# Fitting a minibinder to holo-[acyl-carrier-protein] synthase

Our target is holo-[acyl-carrier-protein] synthase from Spirochaetota, the enzyme that attaches a phosphopantetheine arm to acyl carrier protein. The site lies mostly on its strands and mixes hydrophobic and polar side chains.

Target sequence: MIEGIGIDVVNIIRIGKLSEAVKQRLFHPLELSDAASLAPGVQSEFLAGRFAAKEALGKALGTGLKGISLQEIWVERQADGSPLLCFCGRAQALVGSRKAMLSISHDQPVAVAVVLLQGGNDGSL

Starting minibinder, 86 residues: SYLRYFRAINRILNSPVSIGEKAVKKLAVTLAAMGENTSDPEAFRAFQSGAESLLRGIRIIEEAGKMSPEDRRLAEELRRIYRALN

A model of the two together, with the target as the first chain:
């Protein structure tokens, strides 16, 4: 059962203007490493999608992300190319046993993310 | 009433919003799906939050100078409908 849904939109141009210090606070090291492997014109678009995913997660939770380091949330690319939301620390505690499904889209100047939270599949027996 | 949101979203889906096509259409399709079967107040609040994101995305495209006059009129109508529901 769907227990939450969140949608967020990010201005790619604004992401491109962020300092490296700010990026280190907003993104997990793996996300920054992935971005660095891309052509410069694509890096901002990539990071904007990751940021939108985190904001969309906060909306899906209904609480926002106050009190959570954004480095505790990151997006990995699965073998089939699809994005996967990953968590640690307090972010993991908030999500709990729920499954987070993620979709990301970009068309300059916007990146969009949608997050669905599904009730835990290993529910109590 | 959220029925007016549905009509506005469907007009976006059938509109030639040319800029940010995939992103804006993904928002519109997702918002239509969110509102289609909800009577739950929490689902409706999620729908309202999503509609705010759609309006922000449209504003970003508008500020970038990438909207047709028809897109601008639709955006103004969506803003008016959103205000009326809140």
């Amino acid at each position: 059962m769907i227990e939450g849904i969140g949608i967020d939109v990010v201005n790619i141009i604004r992401i491109g203007k962020l300092s490296e210090a700010v990026k280190q606070r907003l993104f997990h090291p793996l996300e920054l490493s992935d971005a660095a492997s891309l052509a410069p014109g694509v890096q901002s678009e990539f990071l904007a999608g990751r940021f939108a995913a985190k904001e969309a997660l906060g909306k899906a939770l209904g609480t926002g992300l106050k009190g959570i380091s954004l480095q505790e949330i990151w997006v990995e690319r699965q073998a089939d190319g699809s994005p996967l939301l990953c968590f640690c620390g307090r972010a993991q505690a908030l999500v709990g046993s729920r499954k987070a499904m993620l979709s990301i889209s970009h068309d300059q100047p916007v990146a969009v993310a949608v997050v669905l939270l599904q009730g835990g599949n290993d529910g109590s027996l | 009433s959220y029925l007016r949101y549905f009509r506005a979203i469907n007009r976006i889906l059938n509109s030639p919003v040319s800029i940010g096509e995939k992103a804006v259409k993904k928002l519109a399709v997702t918002l239509a799906a969110m509102g289609e079967n909800t009577s739950d107040p929490e689902a409706f609040r999620a729908f309202q939050s999503g509609a705010e994101s759609l309006l922000r995305g449209i504003r970003i495209i508008e500020e970038a100078g990438k909207m047709s006059p028809e897109d601008r009129r639709l955006a103004e109508e969506l803003r008016r409908i959103y205000r009326a529901l809140n």

All structures and outcomes here come from computation, and none from measurement. Each candidate is compared with the best design so far, called the reference.

## 1. T30S

Is T30S predicted to bind the target more strongly? No, it appears to bind more weakly. Binder position 30, in helix 2, loses a methyl group, but neither design docks reliably, so no contact explains the result. The start remains our reference.

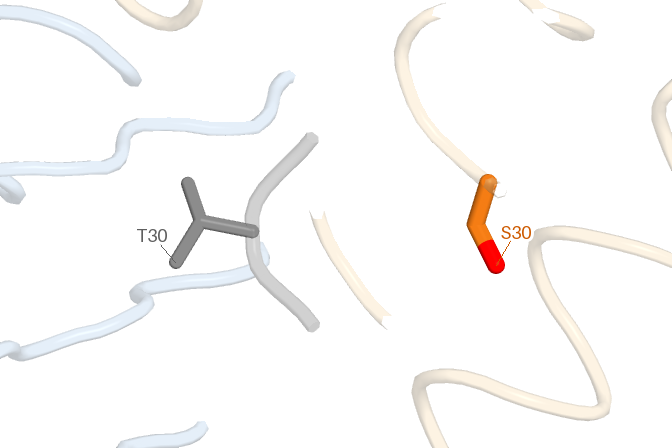
T30S, with the old binder laid onto the new pose, the old side chain gray and the new orange; target residues, otherwise blue, are too distant to appear. Only one of the repeated predictions is pictured each time, with dashes for its possible hydrogen bonds; a bond that most other predictions lack is treated as absent in the text.

## 2. A46M/R56A

True or false: A46M/R56A would cost the binder some binding. False; predicted binding rises greatly, and this becomes the reference.

A credible pose emerges, with binder Met46 in helix 3 lying against target Gly4 and Ile5, while binder Ala56 makes no lasting contact. Methionine's reach may help, but so may removing the arginine.

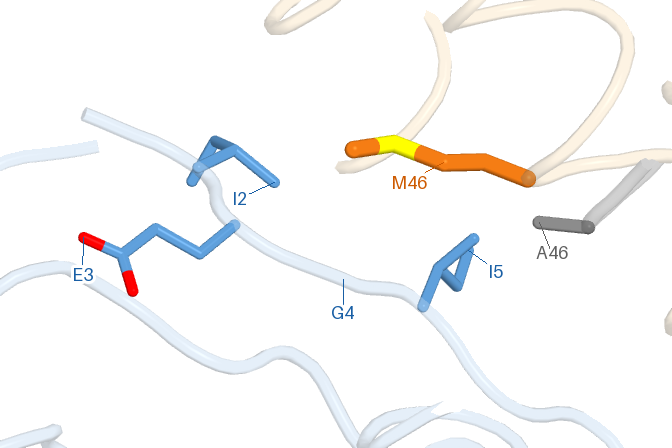
A46M beside target Ile2, Glu3, Gly4 and Ile5.

## 3. Y2E/M46V

Would you expect Y2E/M46V to bind better or worse than the reference? Much worse, by prediction.

Binder Tyr2 rests on target Ile2 in the reference, and binder Met46 on target Gly4 and Ile5. The candidate cannot be placed reliably. A charge beside isoleucine or valine's shorter reach could be responsible.

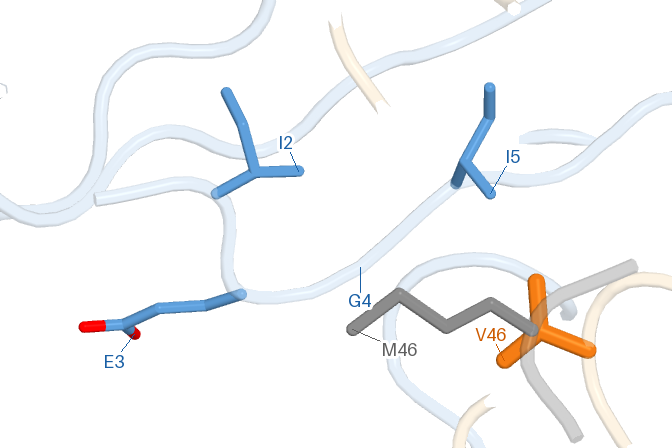
M46V with target Ile2, Glu3, Gly4 and Ile5.

## 4. L13K/S18D

True or false: L13K/S18D would outperform the reference. False; it is predicted to underperform badly.

Binder Leu13, in helix 1, covers target Ser103, Val112 and Val114, while binder Ser18, in a loop, grazes target Ser105. With both charged, the pose becomes uncertain. Burying lysine against valines is a plausible cost, though the aspartate may contribute.

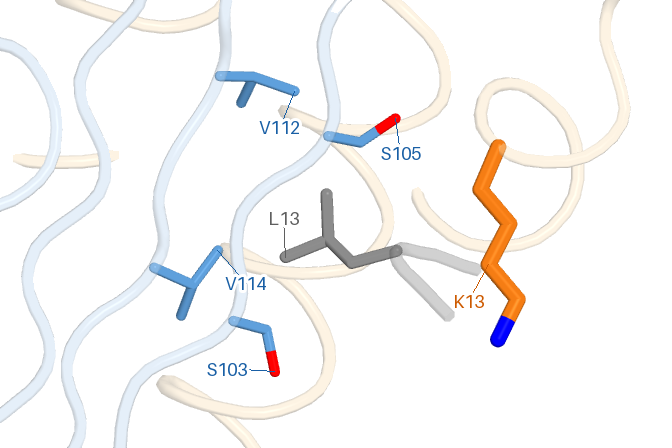
L13K laid onto the reference pose, near target Ser103, Ser105, Val112 and Val114.

## 5. L13F/N14P

What happens to affinity when L13F/N14P is introduced? Predicted affinity falls steeply.

No dependable pose remains. Phenylalanine may crowd the target valines that leucine fits against. Binder Asn14 only brushes target Ser103, but proline lacks a backbone hydrogen-bond donor and could distort helix 1.

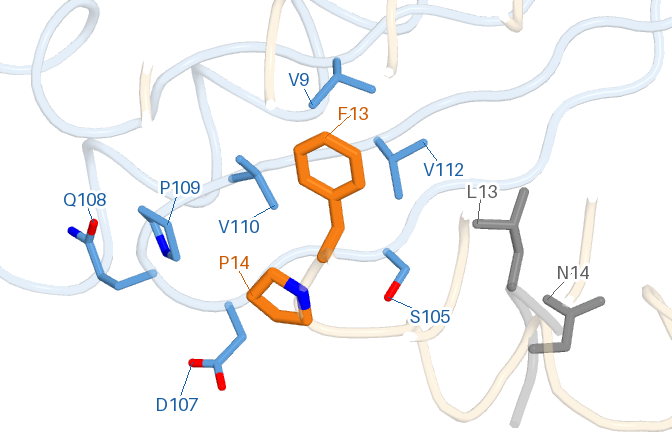
L13F/N14P laid onto the reference pose, with target Val9, Ser105, Asp107 and Val112 among those drawn.

## 6. Y2L/L13M

Does Y2L/L13M retain, exceed or fall short of the reference's binding? It far exceeds it in the prediction, and both changes carry forward.

Binder Met13 keeps leucine's partners and adds target Ile104 and Ala113, perhaps because a flexible chain follows the strands better. Meanwhile, binder position 2 leaves target Ile2, and binder Asn10 loses its hydrogen bond to target Ser103. This pair alone cannot assign the credit.

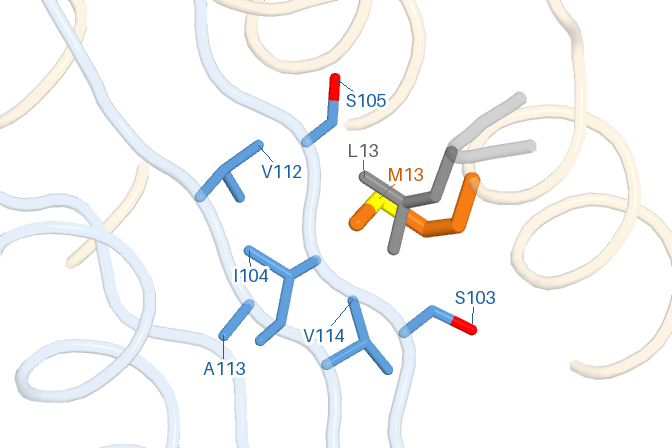
L13M against target Ser103, Ile104, Val112, Ala113 and Val114.

## 7. F6M/G57K

Is F6M/G57K predicted to bind more strongly? No, it appears far weaker, with no convincing placement.

In the reference, binder Phe6 nestles among target Ile2, Ile5 and Leu116, and binder Gly57 skims target Val9 and Val110. Either losing the ring or pushing a long, charged chain toward those valines could spoil the fit.

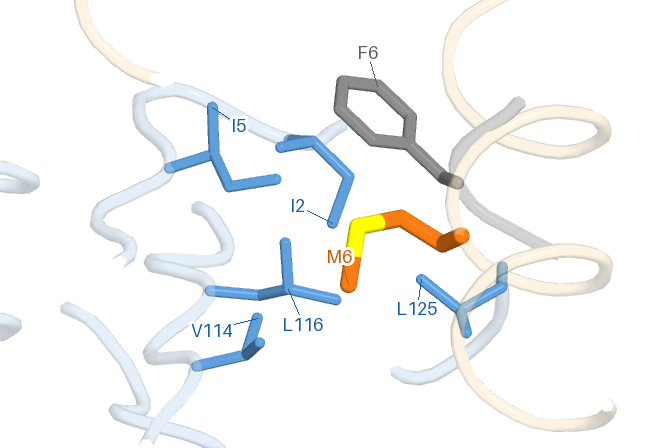
F6M laid onto the reference pose, near target Ile2, Ile5, Val114 and Leu116.

## 8. L3E

True or false: L3E would cost the binder some binding. True, and the predicted loss is large.

Binder Leu3 contacts target Leu125, whereas the glutamate lies against target Ile2. Binder Met46 gains contact with target Gly4, without rescuing the candidate. A carboxylate probably suits these hydrophobic neighbours poorly.

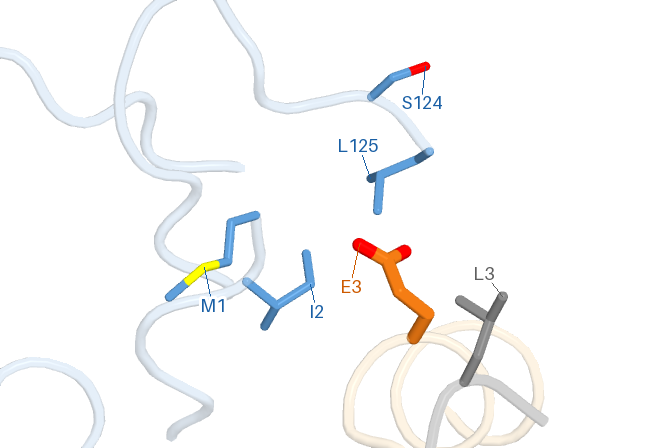
L3E with target Met1, Ile2, Ser124 and Leu125.

## 9. E21K/I60L

If you ordered E21K/I60L, should you expect better or worse binding? Worse; computed binding drops sharply.

Binder Glu21 touches target Pro109. Lysine keeps that contact and adds a salt bridge to target Asp107, plus hydrogen bonds there and to the Gln108 backbone. Binder position 60 keeps target Asn11 and Val110 but loses Pro109, which binder Ile61 picks up. These attractive-looking contacts do not explain the drop.

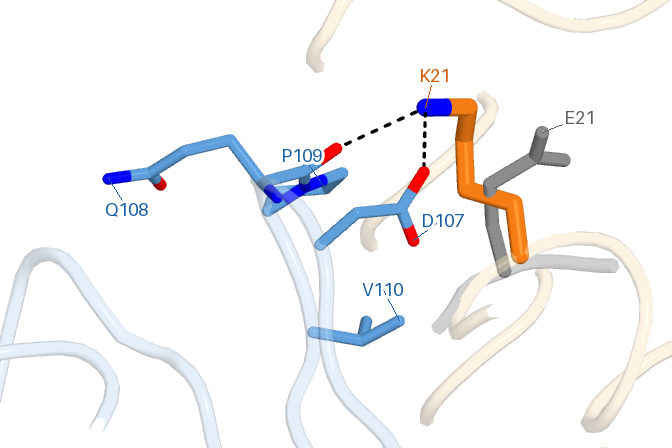
E21K beside target Asp107, Gln108, Pro109 and Val110.

## 10. L31F/L54A

True or false: L31F/L54A would outperform the reference. False; the predictions roughly tie, and we keep the reference.

Both binder leucines contact target Ile7. Phenylalanine also reaches target Ile5, while alanine withdraws from the interface. With smaller rearrangements nearby, packing gained may offset packing lost.

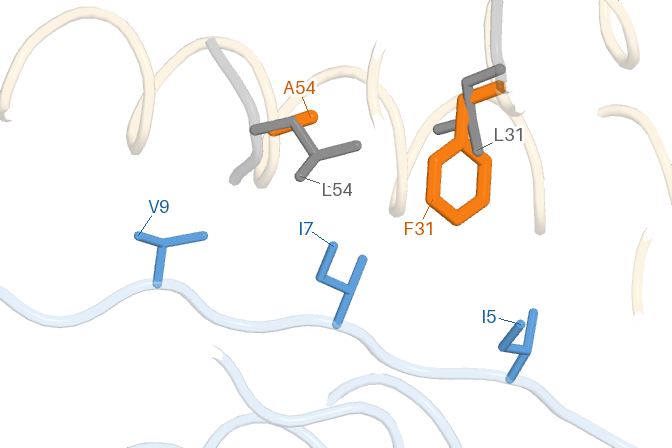
L31F/L54A around target Ile5, Ile7 and Val9.

## 11. M13L

What does M13L do to affinity? Modelled affinity falls a long way.

Binder Leu13 retains target Ser103, Val112 and Val114 but misses Ile104 and Ala113. The returning hydrogen bond from binder Asn10 to target Ser103 does not compensate. This reversal isolates position 13, supporting a role for methionine in the gain of candidate 6.

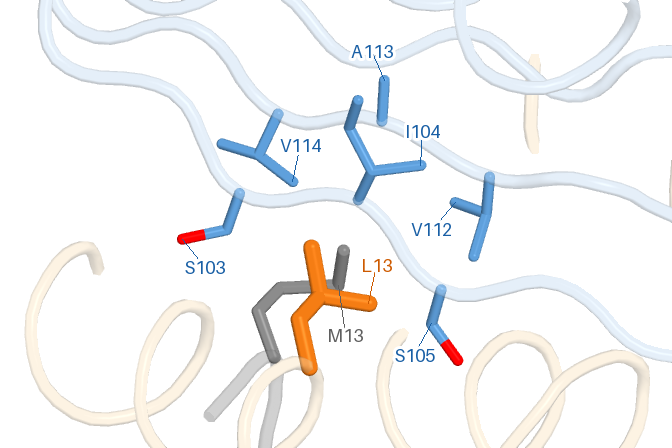
M13L facing target Ser103, Ile104, Val112, Ala113 and Val114.

## 12. N10H/G50A

Does N10H/G50A match, exceed or fall short of the reference? It exceeds it in predicted binding and takes its place.

Binder Gly50 hardly reaches target Ile7, whereas alanine settles against it and may also steady helix 3. Binder Asn10's faint contacts with target Leu116 and Leu125 vanish with histidine, and binder Ile60 leaves target Pro109. The added methyl is an appealing explanation, but it is not tested alone.

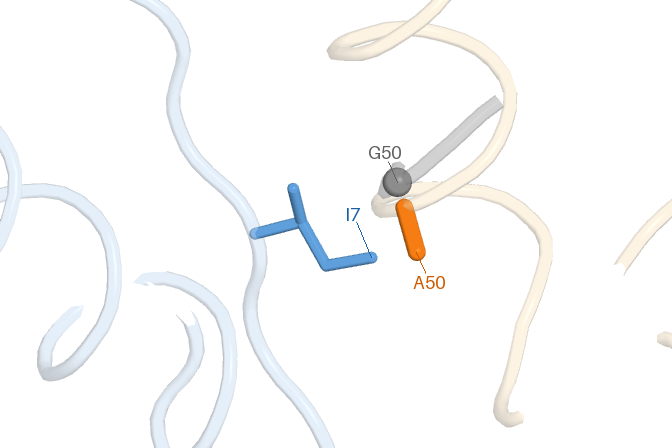
G50A next to target Ile7.

## 13. L3M/G57M

Is L3M/G57M predicted to bind more strongly? No, much more weakly, and its pose is unresolved.

The reference has binder Leu3 on target Leu125, and binder Gly57 just touching target Val9 and Val110. As with lysine, position 57 may lack room, although the leucine's replacement could also matter.

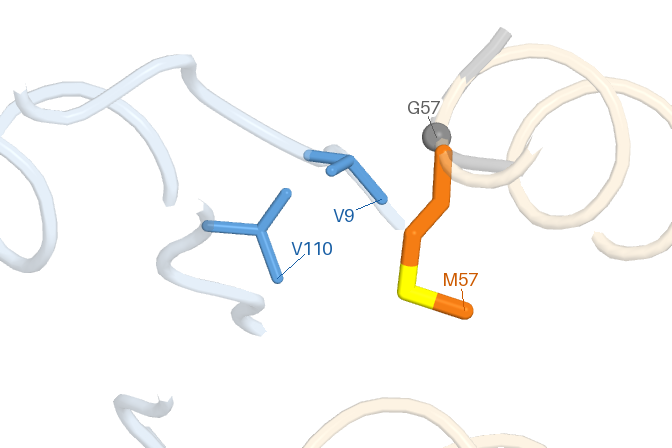
G57M near target Val9 and Val110.

## 14. L27A

True or false: L27A would cost the binder some binding. True; predicted binding suffers heavily.

Binder Leu27, in helix 2, makes only glancing contact with target Val112 and Val114, yet alanine leaves no trustworthy pose. Perhaps the leucine braces the binder's own helices, a role that target contacts would not reveal.

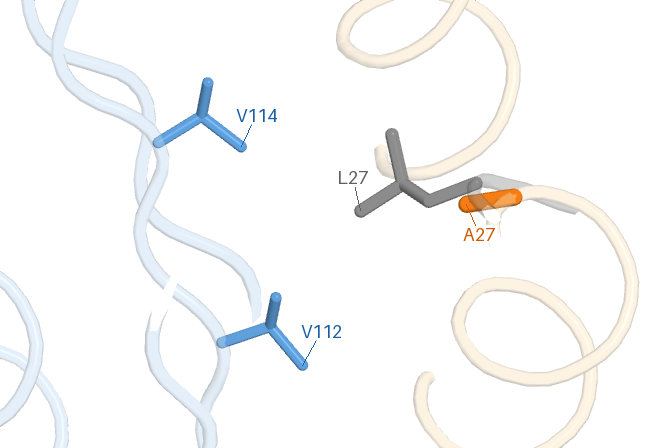
L27A with target Val112 and Val114.

## 15. F6G/A50K

Should F6G/A50K bind better or worse than the reference? Far worse, according to the prediction.

Glycine removes the binder ring that meets target Ile2 and Leu116, while lysine puts bulk and charge where binder Ala50 meets target Ile7. Either could explain why the candidate no longer docks convincingly.

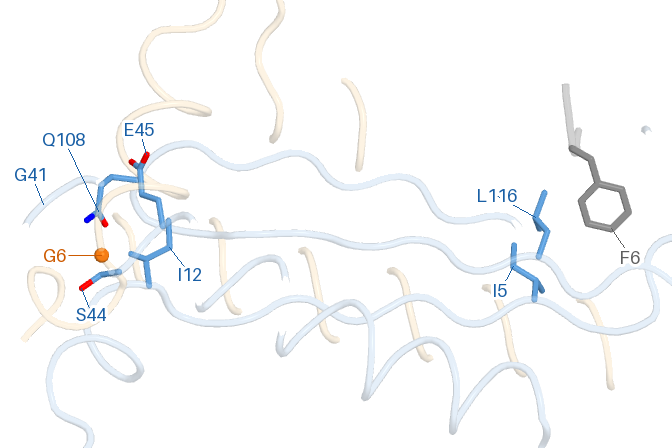
F6G laid onto the reference pose, with target residues including Ile5 and Leu116.

## 16. M13I/G57I

True or false: M13I/G57I would outperform the reference. False; it is predicted to trail far behind, without a settled pose.

Branched isoleucine may not reproduce binder Met13's reach to target Ile104 and Ala113. At binder position 57, it may crowd target Val9 and Val110. We cannot separate these effects.

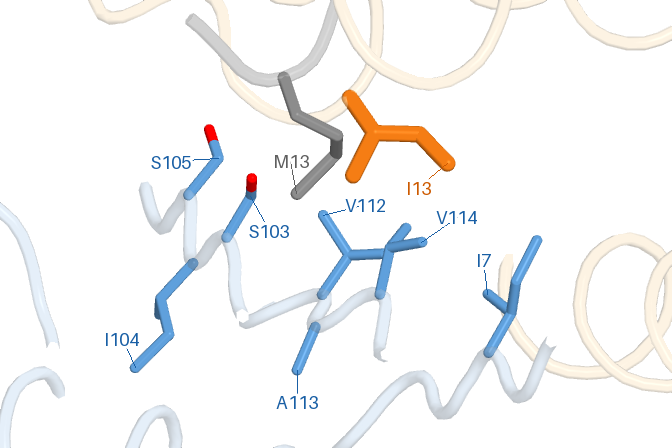
M13I laid onto the reference pose, near target Ser103, Ile104, Val112, Ala113 and Val114.

## 17. M13N

What happens to affinity with M13N? Predicted affinity rises, giving a new reference.

Binder Asn13 trades methionine's broad packing for a hydrogen bond to target Ser103 and contact with Ser105. The pose shifts, bringing binder Leu2 onto target Glu3, Gly4 and Ile5. Binder Phe6, Gly20 and Val24 lose their links to target Ile2, Ser105 and Val9, respectively. A small amide plausibly suits the serines, though the repositioning may matter as much.

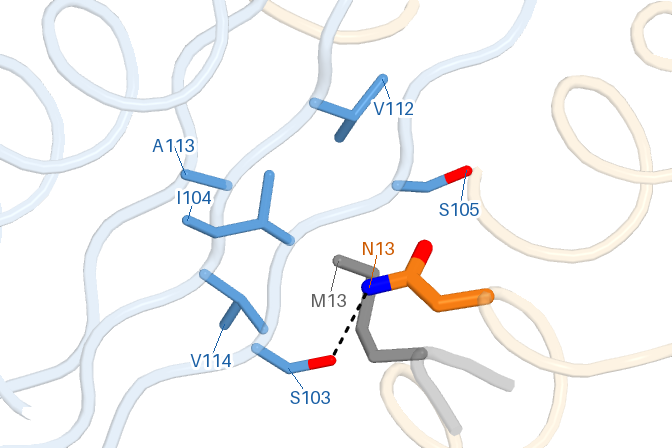
M13N beside target Ser103, Ser105, Val112 and Val114.

## 18. M46Q/S53D

Does M46Q/S53D retain, exceed or fall short of the reference's binding? It roughly retains it in the prediction, so the reference stands.

Binder Gln46 gives up target Met1 and Gly4 but hydrogen-bonds to the target backbone at Ile5, Lys59 and Ala60. Binder Ser53 hydrogen-bonds to target Lys59 and the Ile7 backbone; aspartate instead forms a salt bridge with that lysine and bonds to the target's Val9 backbone. Repulsion from nearby target Asp8 and lost packing may cancel the gains.

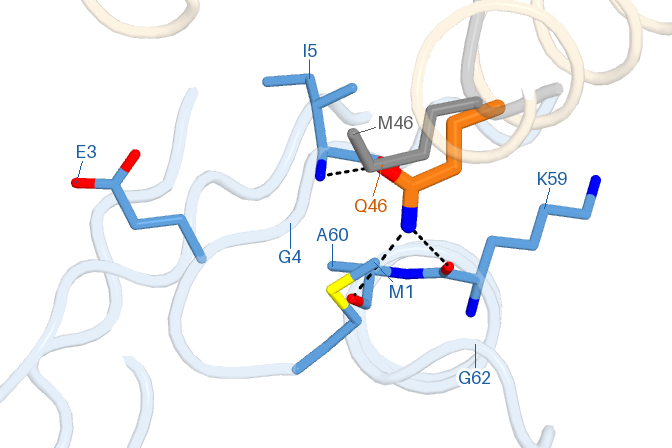
M46Q among target Met1, Gly4, Ile5, Lys59 and Ala60.

## 19. F6H/I19Q

Is F6H/I19Q predicted to bind more strongly? No, it appears much weaker.

Binder His6 keeps target Met101, Val114 and Leu116 but loses phenylalanine's contacts with target Ile5, Leu102 and Ser103. Binder Gln19 preserves packing against target Asp107 and Val110, adding hydrogen bonds to their backbones and to Ser105. Those bonds may not repay the cost of burying polar groups, though neither change is isolated.

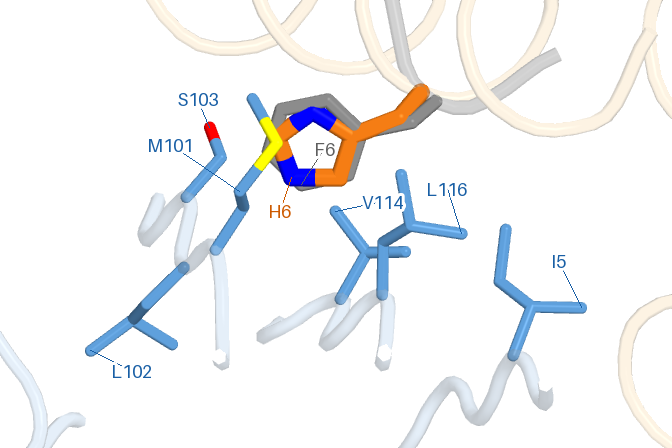
F6H amid target Ile5, Met101, Leu102, Ser103, Val114 and Leu116.

## What this target wants

Candidate 17 is the overall best, predicted to bind far better than the start. It carries Y2L/N10H/L13N/A46M/G50A/R56A.

Final sequence: SLLRYFRAIHRINNSPVSIGEKAVKKLAVTLAAMGENTSDPEAFRMFQSAAESLLAGIRIIEEAGKMSPEDRRLAEELRRIYRALN

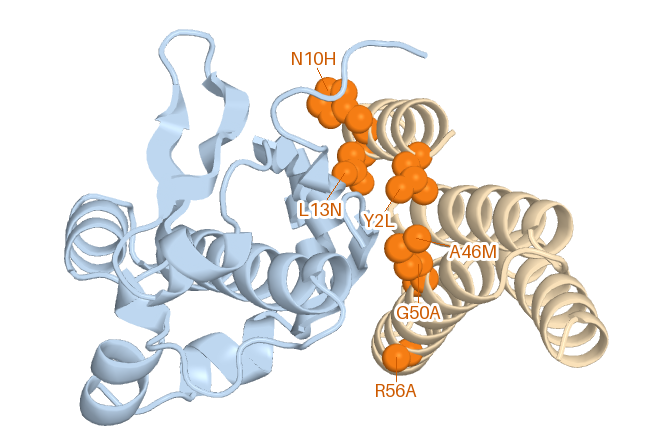
The final complex, with the target pale blue, the binder pale orange and side chains that differ from the start as orange spheres.

The predictions favor hydrophobic cover for target Ile5, Ile7, Met101, Val114 and Leu116. Binder helix 1 supplies Leu2, Leu3, Tyr5, Ile9 and the broad ring of Phe6. Helix 3 adds long Met46, small Ala50 and Leu54, while its Ile60 and Ile61 cover target Pro109 and Val110.

Polar groups in the final model have specific partners: binder His10 and Asn13 with target Ser103, binder Ser53 with target Lys59, and binder Lys22 with target Asp107. At binder position 13, the predictions prefer asparagine to methionine, and methionine to leucine.

They disfavor glutamate at binder position 3 and alanine at 27. Less certainly, because those changes come in pairs, they argue against replacing binder Phe6, enlarging Gly57, or putting lysine at 13 or 50. Extra hydrogen bonds and salt bridges do not guarantee better predicted binding, especially when packing is lost along the way.